Substitutions in a minibinder directed at Immunity protein 53

Target, Immunity protein 53 from Hyphomicrobiales (possibly a single domain of it): MDLRWSINLLEDGAVVTQDGEYLGTWGIDESDAIYEFTPDGAADPLLCSGFVKFLCDHIKQWHSQQQSGGA

Starting binder, 92 residues: NNPDVKVSKADQALIMRLLNLLMKHAKEPKIKQYINELKSVVRADEIAEYFDQFLKALKYVVEQVAEQTGDKKAAARMRRMHKIIRDMLLSQ

The two are predicted to dock like this:
């Protein structure tokens, strides 16, 4: 398993940072067109995109905001 | 991810016309986000790199906006343009 990127979408559905921090799960929706990210502990997807690269960008931004405390 | 697909500047302009028509009629913030992401891929000349994702996302957005608009003429135009664009991309 290679954690090459800031946000890694693993084949088992795990979302993991480059440092190995588990953030939640990802998958594709019922339409087979929209990728979704569900934060660990959340009941529903939080972030969505038609492109994996933009989903990763959204996750990175979200994770960064959480670490900064919402300044 | 179809490196053999070639999208001319004329083809990019046609795709952008569909995306602009969709944006004019989109109501949901998530749909507007997806349209903007599609536009970004077109402007960066990255359709070939993200080919399957682009086709699926474009189809999804066309279906959502055409269904939501209530404007039968606009919906028909969206679907017609989508079919022309899809057929052009798949014929590569």
């Amino acid at each position: 398993m290679d954690l090459r990127w800031s946000i890694n979408l693993l084949e088992d559905g795990a979302v993991v940072t480059q440092d190995g921090e588990y953030l939640g799960t990802w998958g594709i929706d019922e339409s087979d067109a929209i990728y979704e990210f569900t934060p660990d502990g959340a009941a529903d997807p939080l972030l969505c995109s038609g492109f994996v690269k933009f989903l990763c960008d959204h996750i990175k931004q979200w994770h960064s905001q959480q670490q900064s405390g919402g300044a | 991810n179809n490196p053999d697909v070639k999208v001319s500047k004329a083809d990019q302009a046609l795709i952008m016309r569909l995306l602009n028509l969709l944006m004019k009629h989109a109501k949901e913030p998530k749909i507007k986000q997806y349209i903007n992401e599609l536009k970004s891929v077109v402007r960066a000349d990255e359709i070939a790199e993200y080919f399957d994702q682009f086709l699926k996302a474009l189809k999804y957005v066309v279906e959502q906006v055409a269904e939501q608009t209530g404007d039968k003429k606009a919906a028909a135009r969206m679907r017609r343009m989508h079919k022309i664009i899809r057929d052009m991309l798949l014929s590569q």

The site on the target comprises loop residues S31, D32, A33, I34, G50 and F51, strand residues Y35, C48 and S49, and helical residues V52, K53, F54 and H58. All structures and binding effects described here are computed, and none has been measured.

The binder meets this site with helices 2 and 3, which enclose target F51 between binder L38, V41, Y50, Q53 and F54. On helix 2, Q33 and E37 form hydrogen bonds to the target, and Y34 lies against target I34, C48 and S49. On helix 3, E46 and K56 form salt bridges with target K53 and D32, respectively, while Y60 rests on target S31, A33 and I34. Substitutions always refer to the binder. Each mutant is made from and compared with the template, the highest-ranking design up to that point, initially the starting binder.

Mutant 1 carries D11E, Y50H and Q53E, and its predicted affinity is higher. Binder H50 packs against target F51 and K53 as the tyrosine did. Binder E53, like the glutamine, contacts target Y35 and F51 and hydrogen-bonds to the backbone of V52. Position 11, on helix 1, has no lasting contact with the target in either form. The added negative charge near target K53 may help, but the unchanged contacts neither explain the gain nor assign it to one substitution. This mutant becomes the template.

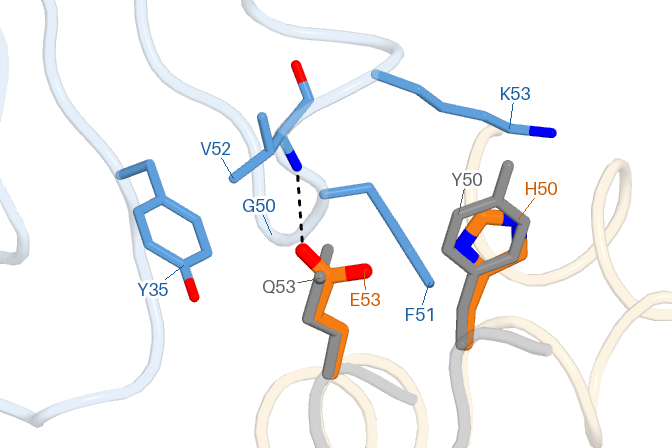
Q53E and Y50H beside target Y35, F51, V52 and K53, with old side chains in gray, new ones in orange and target residues in blue. Here and below, any dashes link polar atoms that lie close in one sampled model; a bond that most other predictions lack is treated as absent in the text.

Mutant 2, with E37D and K56R, ranks far lower, and no reliable binding mode is found. In the template, binder E37 hydrogen-bonds to target S49 and H58 and lies against target F51 and F54, while binder K56 pairs with target D32 and touches A33. Both substitutions preserve charge, which suggests that geometry matters: aspartate is a methylene shorter and may not reach, and arginine has a bulkier end group.

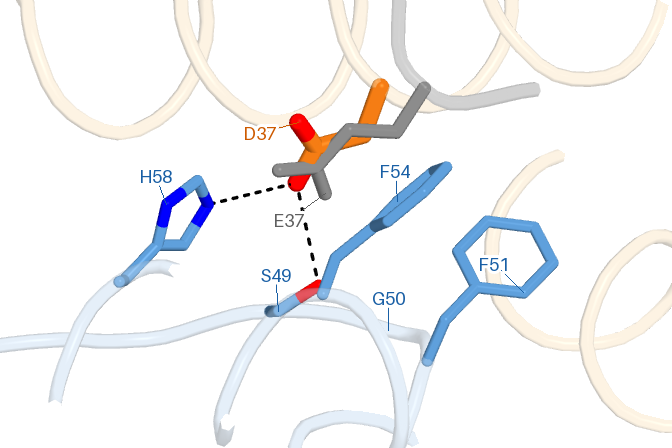
E37D with target S49, F51, F54 and H58.

In mutant 3, E37W and E53K are predicted to weaken binding greatly. The complex cannot be modelled with confidence, so only the former contacts offer clues. Tryptophan puts a large ring where the carboxylate accepted hydrogen bonds from target S49 and H58. Lysine reverses the charge of the binder residue that met the backbone of target V52, close to the positive target K53.

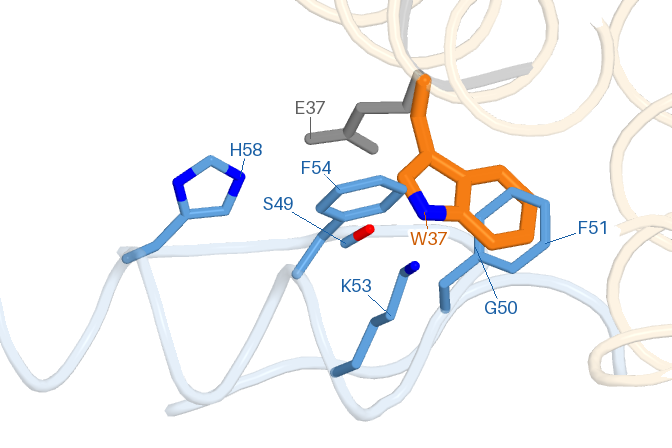
E37W overlaid on the template's pose, with target S49, F51, F54 and H58.

Mutant 4 combines E37Y with L38K and has a much lower predicted affinity, with no dependable placement on the target. Tyrosine can form hydrogen bonds, but its rigid ring is unlikely to reproduce those of glutamate. Lysine brings a charge to a position where leucine covered target F51, and burying that charge would probably be costly.

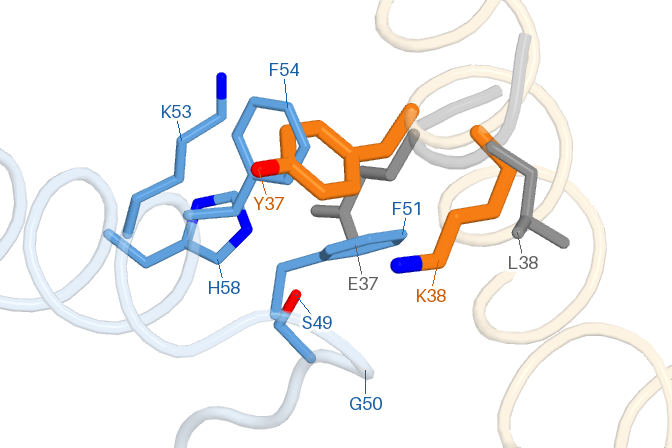
E37Y and L38K overlaid on the template's pose, near target S49, F51, F54 and H58.

The L38W and K56L pair of mutant 5 is expected to reduce affinity sharply, and leaves the binding mode uncertain. Tryptophan may be too large for the space that leucine fills beside target F51. Leucine at binder position 56 could still pack against target A33, but it cannot form the salt bridge with target D32. Either change could be responsible.

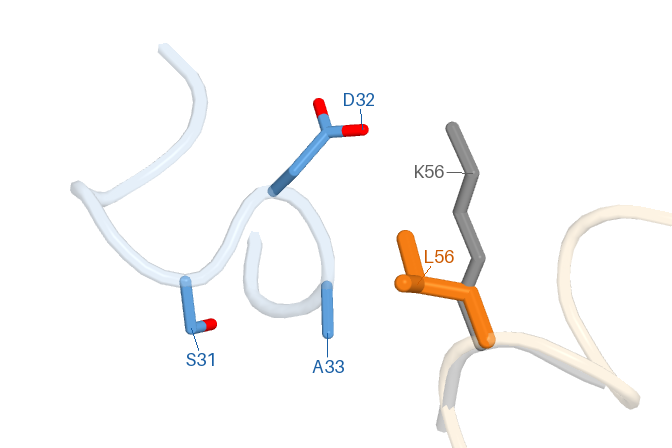
K56L overlaid on the template's pose, with target S31, D32 and A33.

Mutant 6, bearing Y34E and F54S, ranks lower. Binder E34 still touches target I34 and S49 and gains a hydrogen bond to the backbone of G50, but loses the tyrosine's contact with C48. Binder S54 still touches target F51, though with a far smaller side chain. Elsewhere, binder A57 comes against target F51, binder E37 ceases to pack on that ring, and binder K56 loses packing with target D32. The new hydrogen bond apparently does not compensate for the removal of two aromatic side chains.

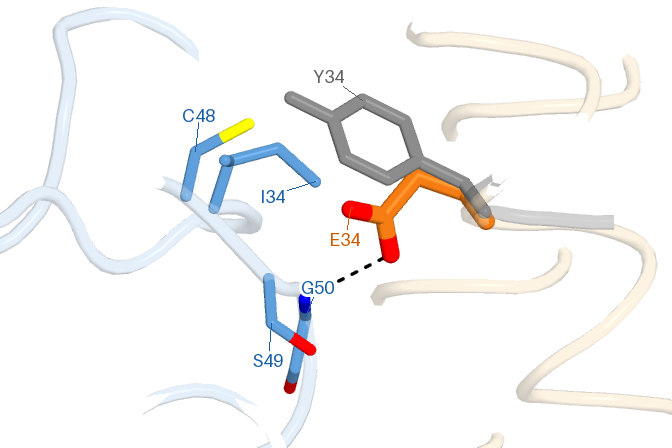
Y34E with target I34, C48, S49 and G50.

With E37D and E46D, mutant 7 is predicted to bind much more weakly, and no convincing complex emerges. Both acidic side chains are shortened, one formerly reaching target S49 and H58 and the other target K53. E37D is shared with mutant 2, which strengthens the inference that glutamate's length matters at position 37, although neither mutant tests it alone.

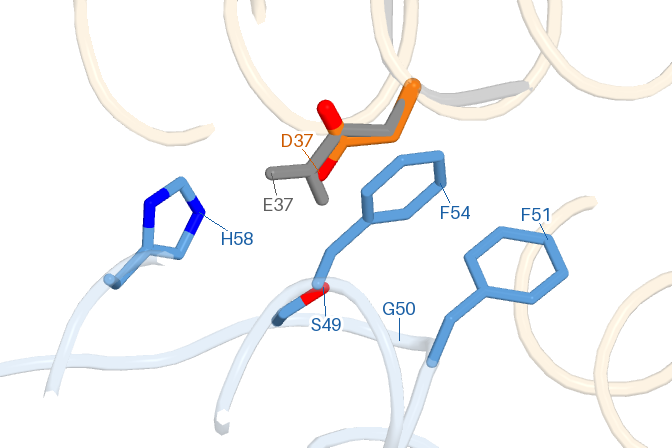
E37D overlaid on the template's pose, with target S49, F51, F54 and H58.

Predicted affinity is far lower for mutant 8, which contains Y34R and E53K. Its position on the target is unresolved. Arginine replaces a ring that lay against target I34, C48 and S49 with a flexible, charged chain, and lysine repeats the charge reversal of mutant 3. Extra positive charge may suit this largely uncharged patch next to target K53 poorly.

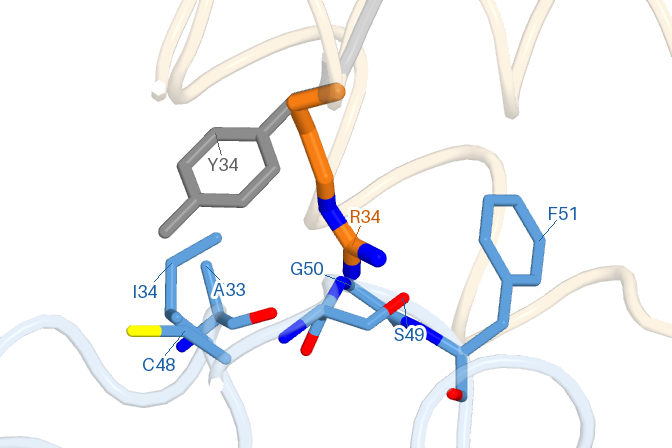
Y34R overlaid on the template's pose, with target I34, C48, S49 and G50.

Mutant 9 introduces E37R and L38I and ranks well below the template, without a trustworthy pose. Arginine is longer than glutamate and donates hydrogen bonds where the carboxylate accepted them from target S49 and H58. Isoleucine remains hydrophobic, but its branch near the backbone could alter the fit against target F51. The change at position 37 is chemically the more drastic, though the two effects cannot be separated.

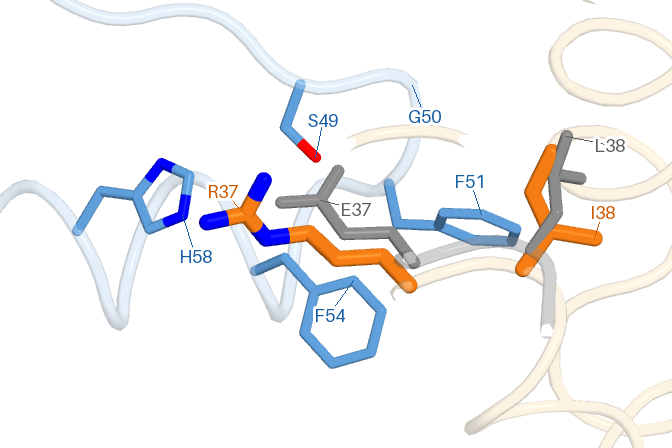
E37R and L38I near target S49, F51, F54 and H58.

K30Y, E37S and E53W together, in mutant 10, are expected to reduce affinity greatly. No pose is predicted with confidence. Binder K30 only grazed target C48, whereas the other two positions are central. Serine is probably too short to make the contacts of E37, and tryptophan may crowd target Y35 and F51 while giving up the glutamate's hydrogen bond to the V52 backbone.

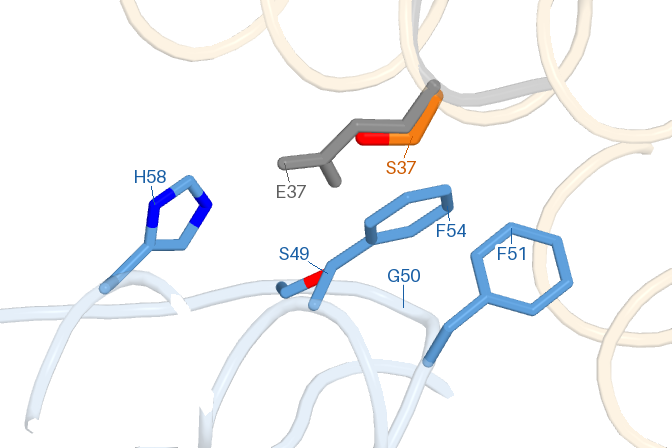
E37S overlaid on the template's pose, with target S49, F51, F54 and H58.

Mutant 11, with L38F and E46Q, has a lower predicted affinity. Binder F38 packs against target F51 as leucine did, but neutral Q46 loses the salt bridge with target K53 and makes no persistent contact in its place. Binder A57 now touches target G50, and binder K56 loses packing with target D32. The missing salt bridge is a plausible cause, although the larger ring at position 38 may also shift the helices.

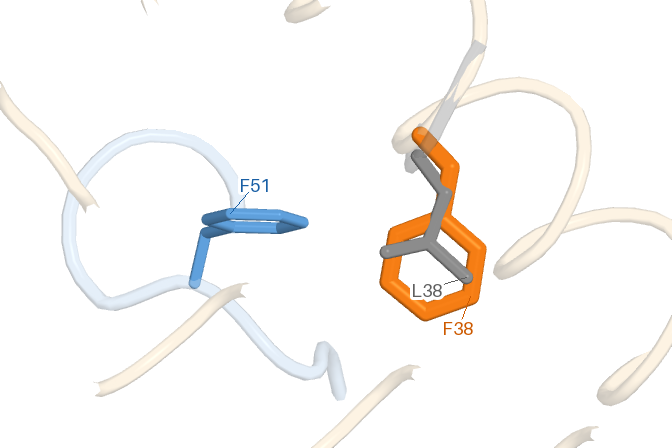
L38F beside target F51.

Mutant 12 carries Q12K, L14Y and E53Q and ranks about level with the template, which is retained. Positions 12 and 14, on helix 1, have no stable contact with the target before or after. The restored binder Q53 keeps the packing with target Y35 and F51 and the hydrogen bond to the V52 backbone, and binder A57 gains contact with target F51. Position 53 therefore seems to need this shape and hydrogen bond more than a negative charge, which argues against crediting Q53E alone for mutant 1.

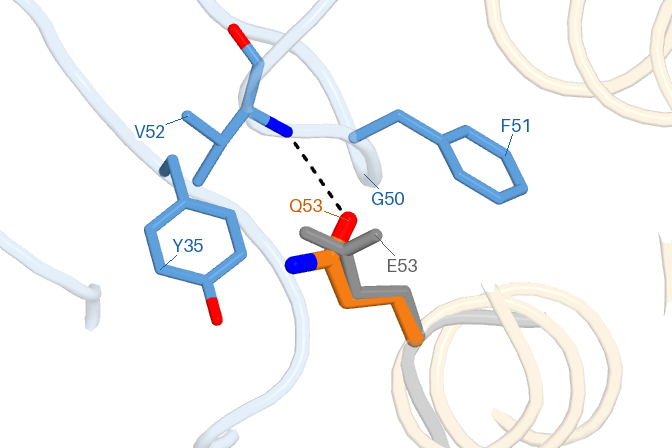
E53Q with target Y35, G50, F51 and V52.

In mutant 13, S40E, R79K and R80K leave predicted affinity essentially unchanged. Binder S40 scarcely reached target F54, and the longer glutamate packs against it. The two lysines on helix 4, like the arginines before them, do not engage the target. The added contact brings no evident benefit, and the substitutions are not carried forward.

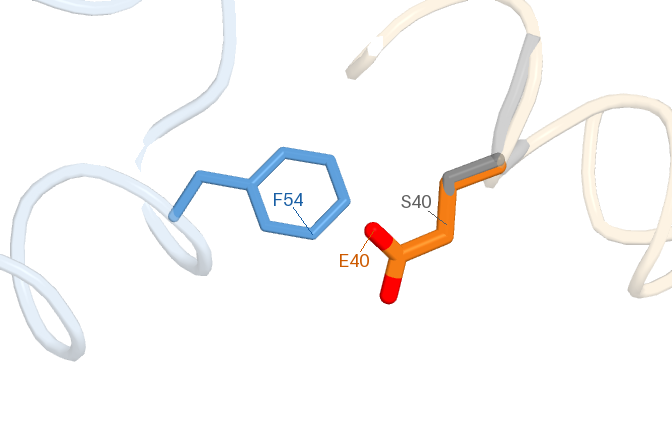
S40E beside target F54.

Mutant 14 pairs A57L with I84E and is predicted to strengthen binding. Binder A57 was only in marginal contact with target A33, G50 and F51, whereas leucine packs against G50 and F51. Binder E37 also adjusts, losing its hydrogen bond to target H58 while gaining one to the G50 backbone and packing against S49. Position 84, on helix 4, makes no steady target contact with either side chain. Leucine filling spare room beside target F51 is the likelier explanation, although an indirect effect of I84E is not excluded. This mutant becomes the template.

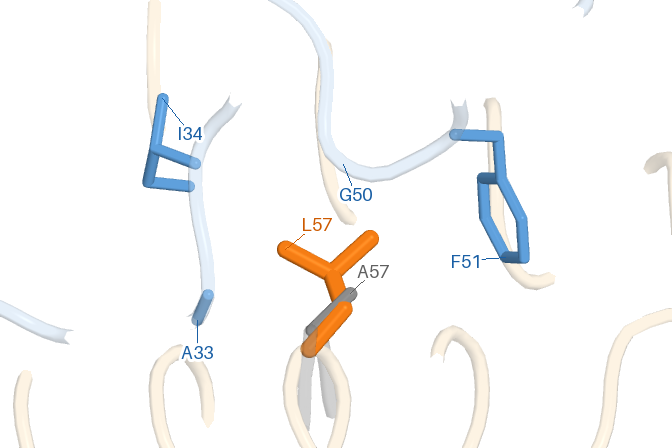
A57L with target A33, I34, G50 and F51.

For mutant 15, made with N1H, S40E and R80K, predicted affinity is similar to that of the new template. Binder E40 again packs against target F54, while the N-terminal residue and position 80 remain uninvolved in the interface. The template is kept.

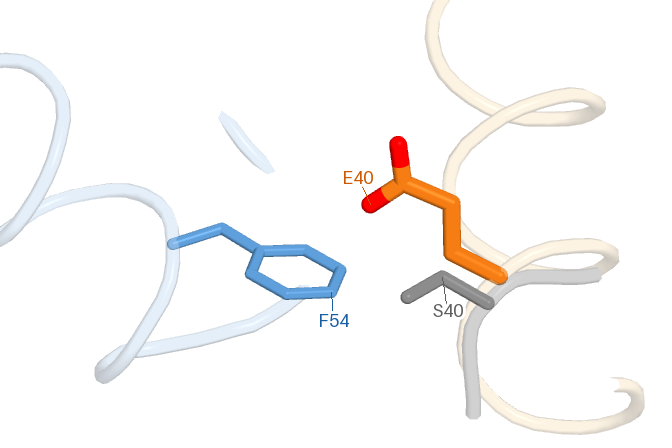
S40E and target F54.

L14F and S40E, in mutant 16, are expected to have little effect on affinity and are not adopted. Phenylalanine on helix 1 makes no consistent target contact, nor did the leucine. The contact between binder E40 and target F54 recurs, and may be too peripheral to contribute much.

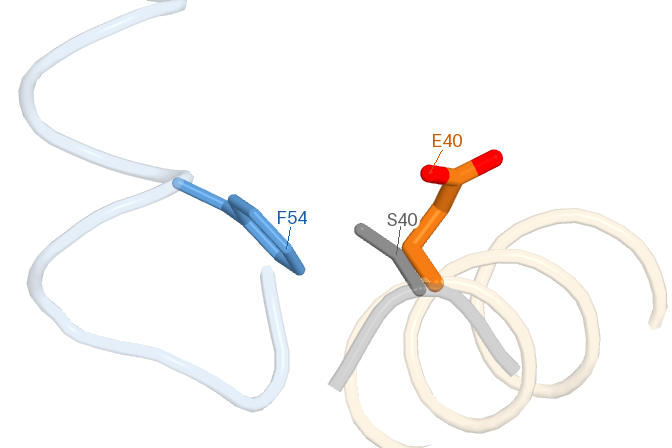
S40E next to target F54.

Mutant 17 combines K30Q, V41K and L57G and is predicted to weaken binding severely, yielding no reliable model of the complex. In this template, binder K30 rests on target C48, V41 on target F51 and F54, and L57 on target G50 and F51. Lysine at position 41 places a charge against the two aromatic rings, while glycine removes the leucine's packing and may destabilize helix 3. These seem more damaging than K30Q, but the individual contributions are unknown.

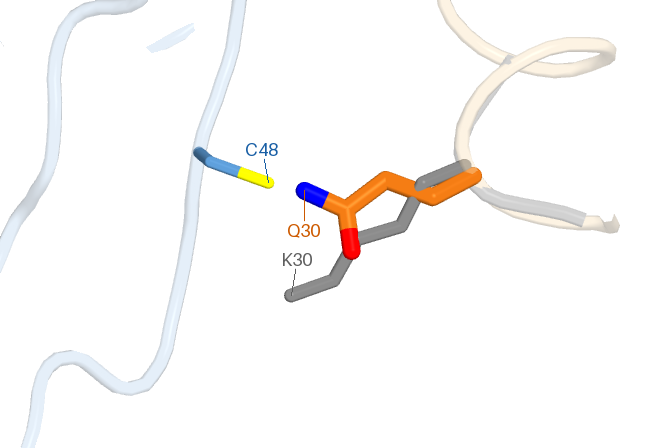
K30Q overlaid on the template's pose, with target C48.

Mutant 18, with S40E and R79K, ranks about the same as the template and does not replace it. Glutamate once more extends to target F54, which serine hardly touched, and position 79 has no steady target contact. Across its different combinations, S40E consistently adds a contact without a discernible predicted gain.

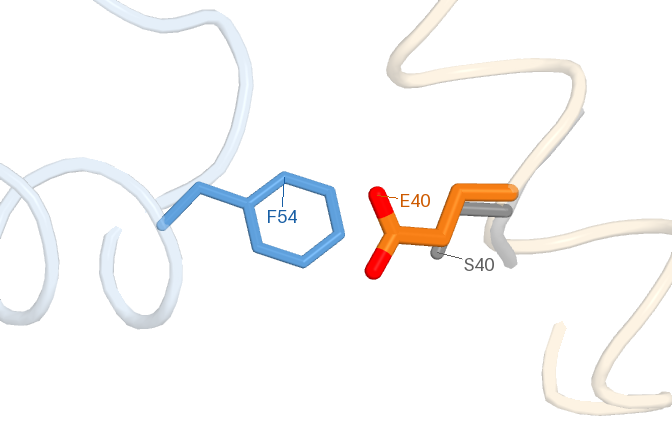
S40E alongside target F54.

The best design overall is mutant 14, which carries D11E, Y50H, Q53E, A57L and I84E relative to the starting binder. It ranks far higher than the start, and its interface is predicted with confidence.

Final binder: NNPDVKVSKAEQALIMRLLNLLMKHAKEPKIKQYINELKSVVRADEIAEHFDEFLKLLKYVVEQVAEQTGDKKAAARMRRMHKEIRDMLLSQ

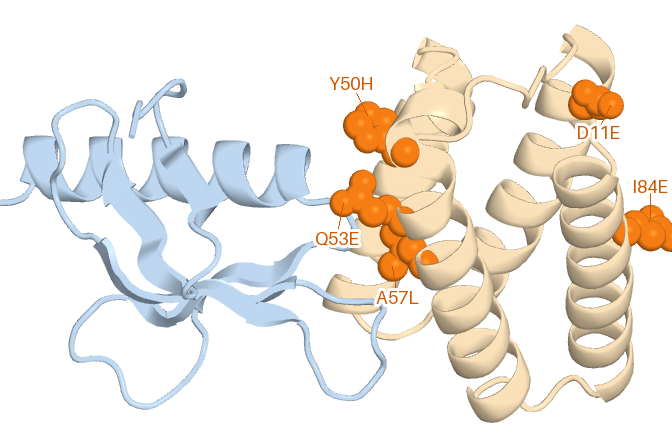
The whole final complex, with the target in pale blue, the binder in pale orange and side chains that differ from the start as orange spheres.

The predictions favor a binder that surrounds target F51 with well-fitted hydrophobic side chains: L38, V41, F54 and L57, with H50 alongside. Binder Y34 and Y60 extend this packing over target I34 and its neighbors. Among polar positions, the predictions favor glutamate at 37, which hydrogen-bonds to target S49 and the G50 backbone, and glutamate or glutamine at 53 for the target V52 backbone. Binder Q33 bonds to the backbone of target C48, and E46 and K56 complement target K53 and D32.

Because substitutions were tested in combination, the changes to avoid are inferred from shared patterns. They include any of the tested replacements for binder E37, even aspartate; positive charge at 34, 38, 41 or 53; larger rings at 38 or 53; loss of bulk at 54 or 57; and disruption of either salt bridge. Glutamate at 40 and the tested changes at 1, 12, 14, 79 and 80 appear tolerated, but offer no clear predicted advantage.